# Swapping side chains on a minibinder for a Bacteroidota carrier domain

A methionine sits beside a serine on a helix of the target, a carrier domain-containing protein from a Bacteroidota bacterium. Around it lies a mix of hydrophobic and acidic side chains, which a 91-residue minibinder faces with its first two helices. Every structure and binding outcome here is a prediction, with no measured affinity behind it.

Target sequence: MSDKLKIEEALFAYVKENTYKETDSLTADTMLFVEGIFDSMGFALLLDHLEEAFGVSPDDDDLVEENFESINAIVAFIEKKRLSDS

Starting binder: SEAEKEMYFKAFKRYAKAFVNGSMFGLKLLIGALKMIKEKFPNDPAVLAKSFDKIEKAADKAVEAEKKQPGKETKPMRELRALVKEWLAAN

Here is the predicted structure of the unmutated complex.
């Protein structure tokens, strides 16, 4: 299993456990904020989780919607950030 | 609780920094955090002392102006950004 797929599986598990919304329809492309999966505090907790689980701490300039709008976006962001921080 | 308040303040400050650096996503998150802080701690002296009412009023104006002129940097938006910069310097 690729590192990309391992990150994706971990994020699916995290999102399912950390939202009050029904997640049976959740996909890697689900728009997490538009669909109400996360709000502003849910996002703050997500950022803490990214640091704890993947060693990634977003900078102020990283806080743009396209980096975090879906699981696919977050996976891409994590991989990009790990390369630039290494 | 004090720990919970600190979590909310930390989130608000992080989003404020993103917004002043040009992130409109940061503004969306900032407004959400502000509303949650006021709902969770409506009469807390530390919350009242941080002047969130002033920022909220400026944010309402900036959002309304954005709706009328989508994609344009409006005067209310510039004023909001300046106000948030002042808040960050003081907090």

Each mutant carries one swap in the binder and is compared with the current lead, initially the starting design.

## A11I

What does a larger, branched side chain do here in helix 1? The mutant is predicted to bind worse. Isoleucine keeps alanine's contact with target M41 and adds A44. Elsewhere, binder R14 gains a hydrogen bond to the target's P58 backbone, while binder M36 loses target D39. These contacts do not clearly explain the decline.

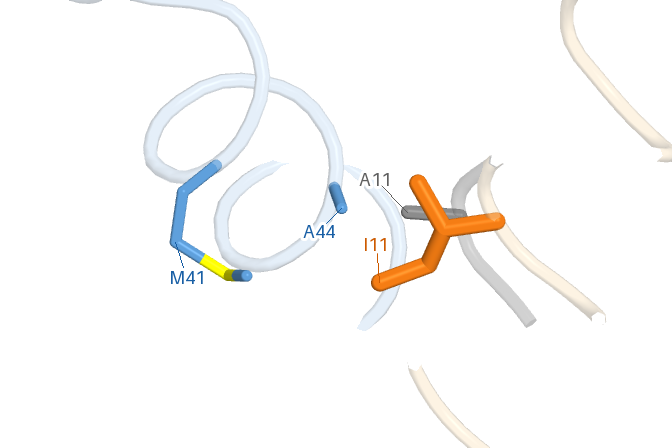
A11I beside target M41 and A44, with the old side chain gray, the new one orange and target residues blue. Here and below, any dashes link polar atoms that lie close in one sampled model; only those that persist from model to model count as bonds in the text.

## L29S

How does serine compare with leucine in helix 2? By the model, this mutant is far less likely to bind. Leucine rests against target S40 and F43, and its backbone hydrogen-bonds to S40. Serine yields no reliable bound arrangement, suggesting that the hydrophobic bulk matters.

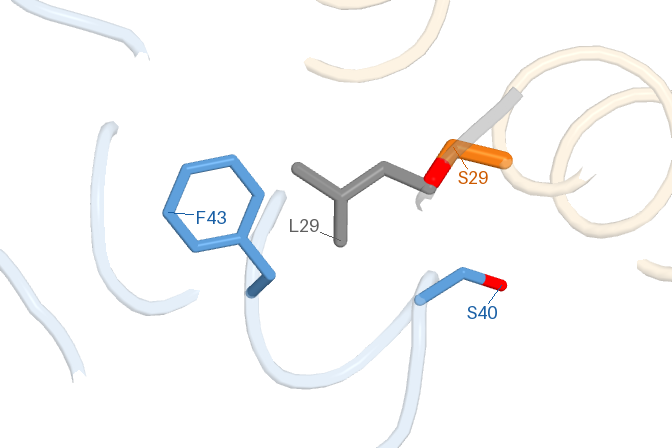
L29S with target S40 and F43.

## M24R

What follows from adding a positive charge to helix 2? Predicted binding is about the same, and the swap is dropped. Neither side chain touches the target consistently, although binder K28 gains a salt bridge to target E65.

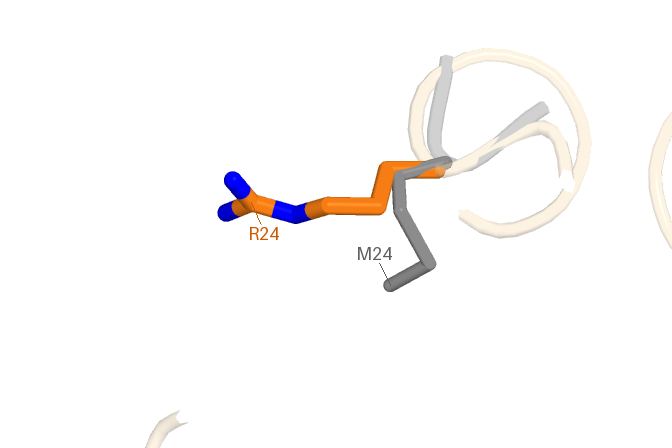
M24R, with no target residue near enough to draw.

## M36E

What happens when a helix 2 methionine becomes an acid? The mutant is predicted to bind better and becomes the current lead. Methionine lies against target D39 and M41; glutamate touches D39 and S40 and hydrogen-bonds to the backbone of S40 and M41. Binder K28 also pairs with target E65, while binder A11 loses M41. A carboxylate can accept hydrogen bonds from backbone amides, which may offset the like charge of nearby D39.

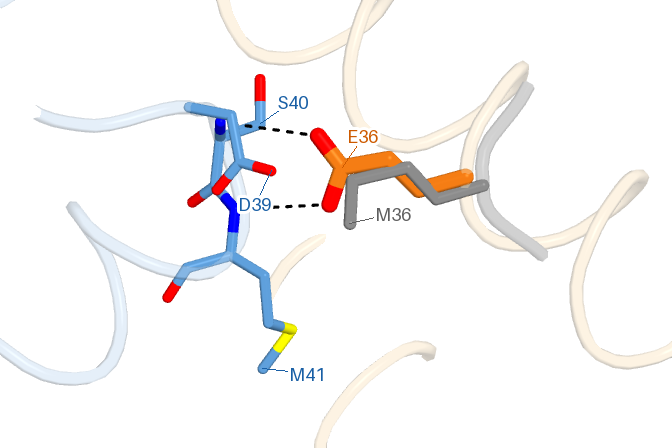
M36E with target D39, S40 and M41.

## L29N

How does a polar side chain of roughly leucine's size fare in helix 2? It leaves the design less likely to bind, by the model. Asparagine keeps the contacts with target S40 and F43 and adds a hydrogen bond to S40, and binder A11 regains target M41. As with serine, the likely cost is losing a nonpolar partner for F43.

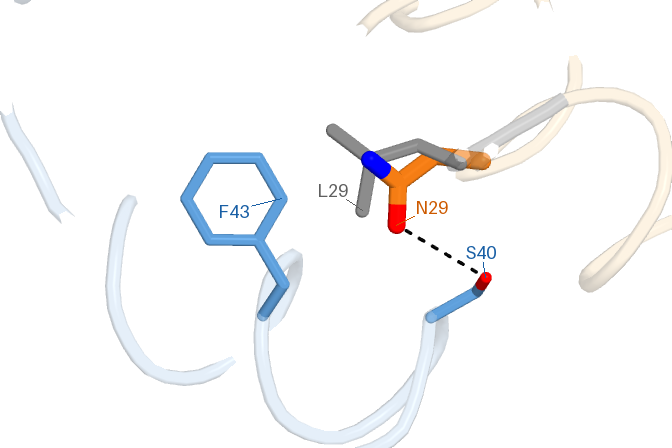
L29N beside target S40 and F43.

## F25R

What if arginine replaces an aromatic ring early in helix 2? The mutant is predicted to bind far worse. Phenylalanine nestles among target F33, F43, L63, V64, E65 and F68, whereas the mutant cannot be placed with confidence. This largely oily patch probably resists burying a charge.

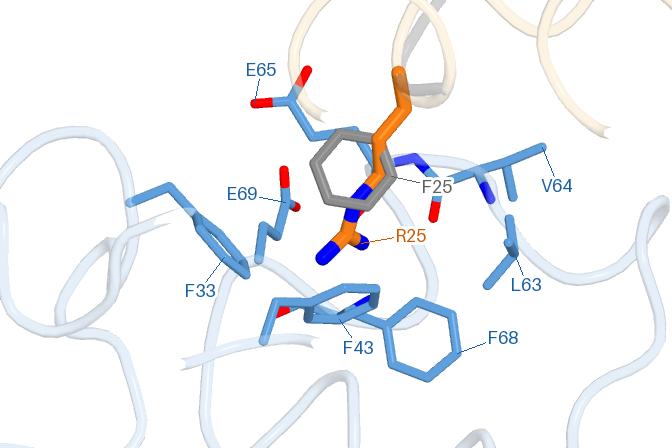
F25R laid onto the earlier design's pose, with target F33, F43, L63, V64, E65, F68 and E69.

## R14N

What comes of a shorter, neutral residue in helix 1? Binding is predicted to be worse. Arginine lies along target L47 and L63, but asparagine makes no lasting contact, and binder A18 loses L63 too. Asparagine may be too short and polar for these leucines.

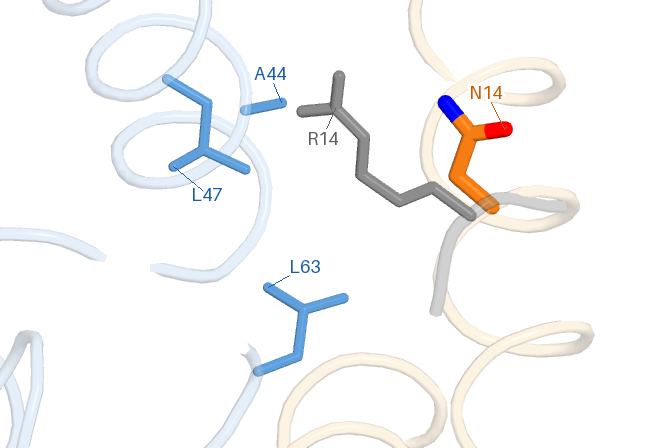
R14N with target A44, L47 and L63.

## R14M

And methionine at the same position? By the model, the mutant is about as likely to bind, so R14 stays. Methionine preserves the contacts with target L47 and L63, suggesting that arginine's long hydrocarbon stem matters more than its charge.

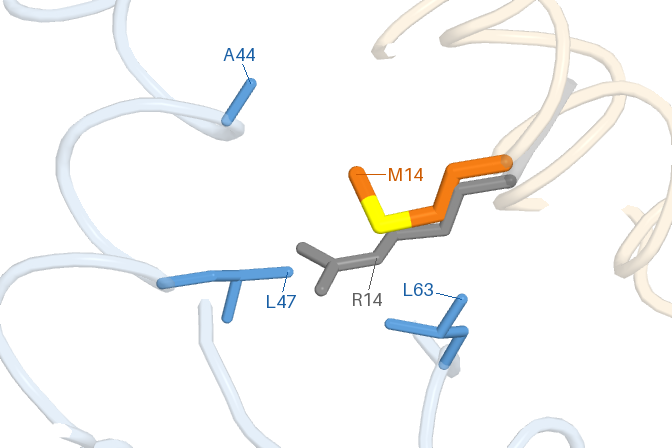
R14M with target A44, L47 and L63.

## E36D

Does the length of the helix 2 acid matter? Predicted binding hardly changes, and E36 stays. Aspartate remains near the charge of target D39 and touches M41, but gives up glutamate's backbone hydrogen bonds and its packing against D39 and S40. Binder A11 regains M41. Those hydrogen bonds therefore seem dispensable, and may not fully explain glutamate's advantage over methionine.

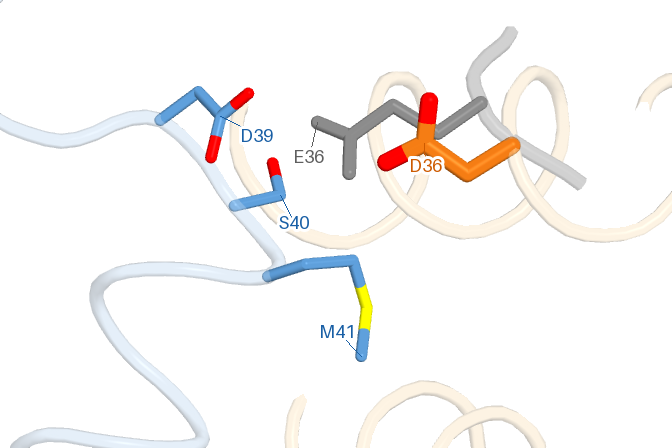
E36D beside target D39, S40 and M41.

## F25L

How does leucine compare with the ring in helix 2? The mutant is more likely to bind, by the model, making M36E+F25L the current lead. Leucine keeps target L63, V64 and E65 but gives up F33, F43 and F68, while binder L29 now reaches F33. A smaller side chain that stays nonpolar may let the helix settle more comfortably.

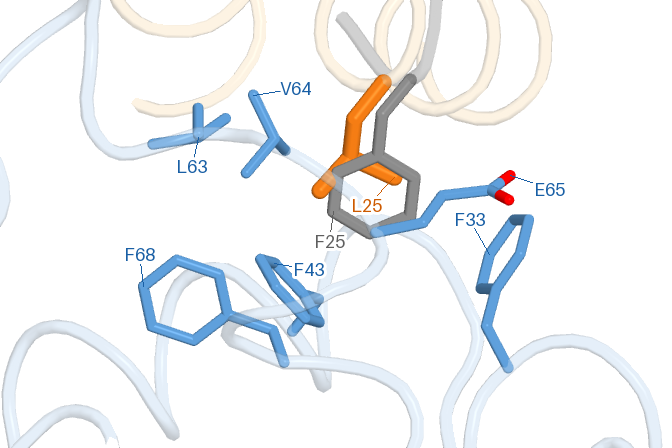
F25L among target F33, F43, L63, V64, E65 and F68.

## A59V

What does valine do in helix 3? The mutant is predicted to bind worse. Neither residue has a persistent target contact, so the interface offers no explanation. Valine's weaker preference for helices is one possibility.

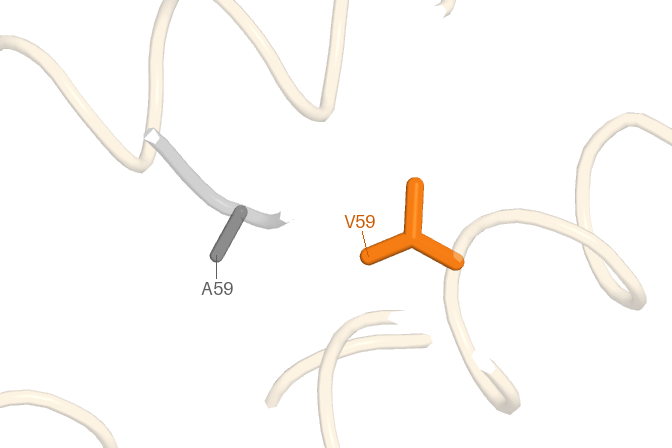
A59V, with the old binder laid onto the new pose and no target residue close enough to draw.

## M7Q

What if a helix 1 methionine becomes glutamine? The design is predicted to bind about as well, and M7 stays. Methionine only grazes target M41 and L45, while glutamine rests against M41. This position seems to tolerate either chemistry.

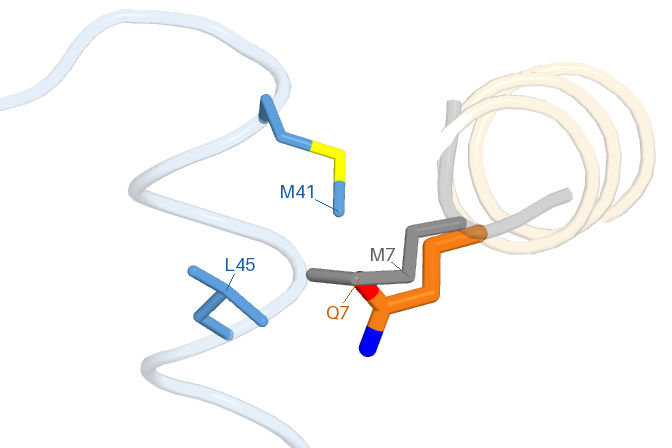
M7Q with target M41 and L45.

## A33L

What is the effect of enlarging this helix 2 alanine? The mutant is predicted to bind better, so the current lead becomes M36E+F25L+A33L. The residue's backbone still hydrogen-bonds to target S40, and leucine adds side-chain contact with S40 and M41. Covering more of the nonpolar methionine plausibly accounts for the gain.

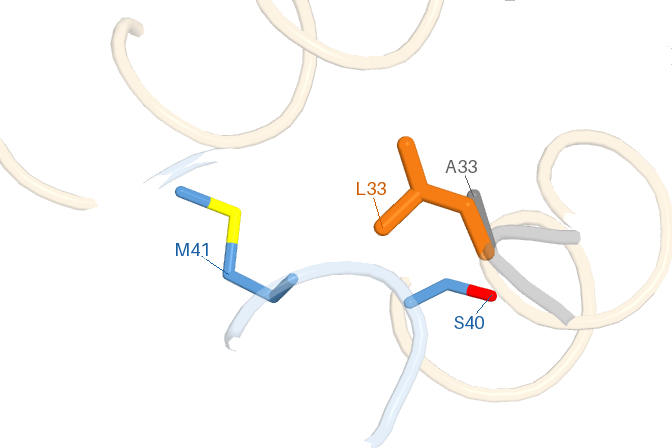
A33L beside target S40 and M41.

## Y15L

How does leucine fare in place of a helix 1 tyrosine? By the model, the mutant is much less likely to bind. Tyrosine sits against target S40 and A44 and hydrogen-bonds to their backbone. With leucine, no dependable complex emerges, probably because it lacks both the ring's reach and the hydroxyl; this swap cannot separate their roles.

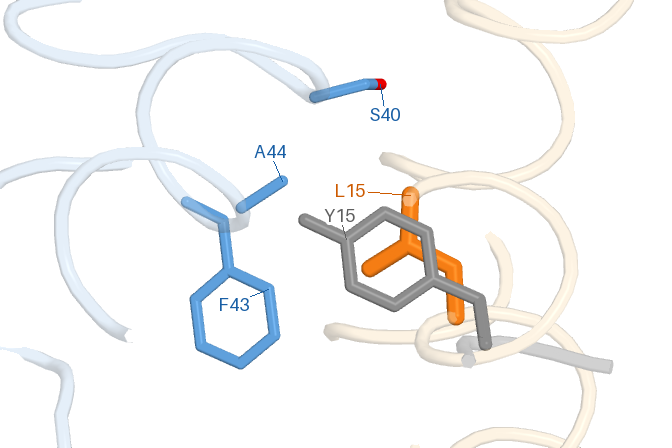
Y15L with target S40, F43 and A44.

## A18I

What does extra bulk do late in helix 1? The mutant is predicted to bind far worse. Isoleucine touches target L63 as alanine does, but binder S23 loses its hydrogen bond to the L63 backbone. Binder L29 also loses target F33, and binder L33 its hydrogen bond to target S40. The larger side chain may wedge the surfaces apart.

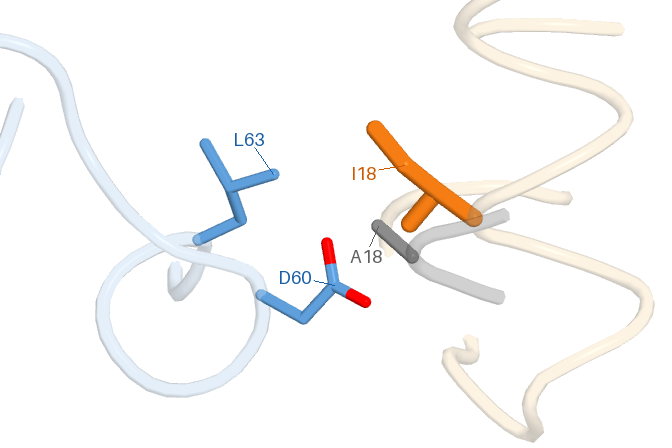
A18I beside target D60 and L63.

## A49D

What happens with an acid in a binder loop? Predicted binding is essentially unchanged, and A49 stays. Neither alanine nor aspartate steadily engages the target, which fits the neutral result.

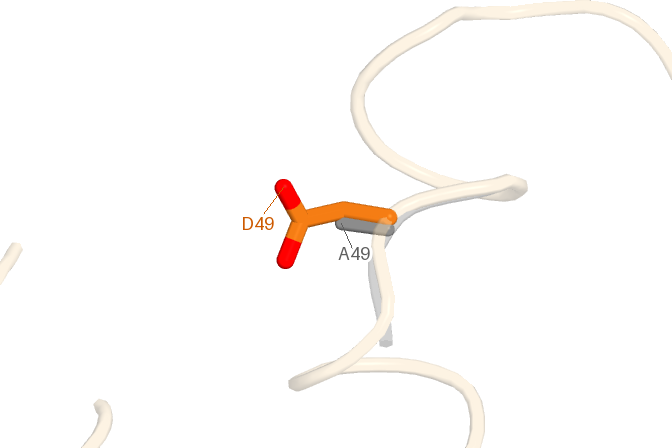
A49D, with no target residue within drawing range.

## M36E+F25L+A33L

The best design overall carries these three swaps. It has a confidently modelled interface and is predicted to bind far better than the start.

Final binder: SEAEKEMYFKAFKRYAKAFVNGSMLGLKLLIGLLKEIKEKFPNDPAVLAKSFDKIEKAADKAVEAEKKQPGKETKPMRELRALVKEWLAAN

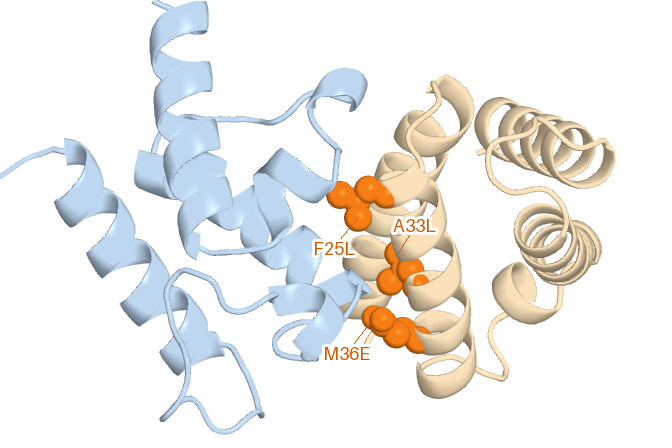
The whole final complex, with the target pale blue, the binder pale orange and the side chains changed by M36E+F25L+A33L as orange spheres.

## What this target wants from a binder

The predictions favor a binder that surrounds target S40 and M41 while covering the neighboring hydrophobic surface. On the binder, that means tyrosine at 15 to reach the target backbone, leucine at 29 against target F43, and leucine at 33 over target M41. Either acid serves at 36, despite nearby target D39.

Around target L63, they favor a long side chain with a nonpolar stem at binder position 14, a small alanine at 18, and leucine over phenylalanine at 25. In the final model, binder R14 and K28 also form salt bridges with target D48 and E65, respectively, though no swap isolates their value.

The binder changes to avoid, by the model, are polar residues at 29, arginine at 25, asparagine at 14, leucine at 15, and bulkier β-branched residues in place of the alanines at 11, 18 and 59.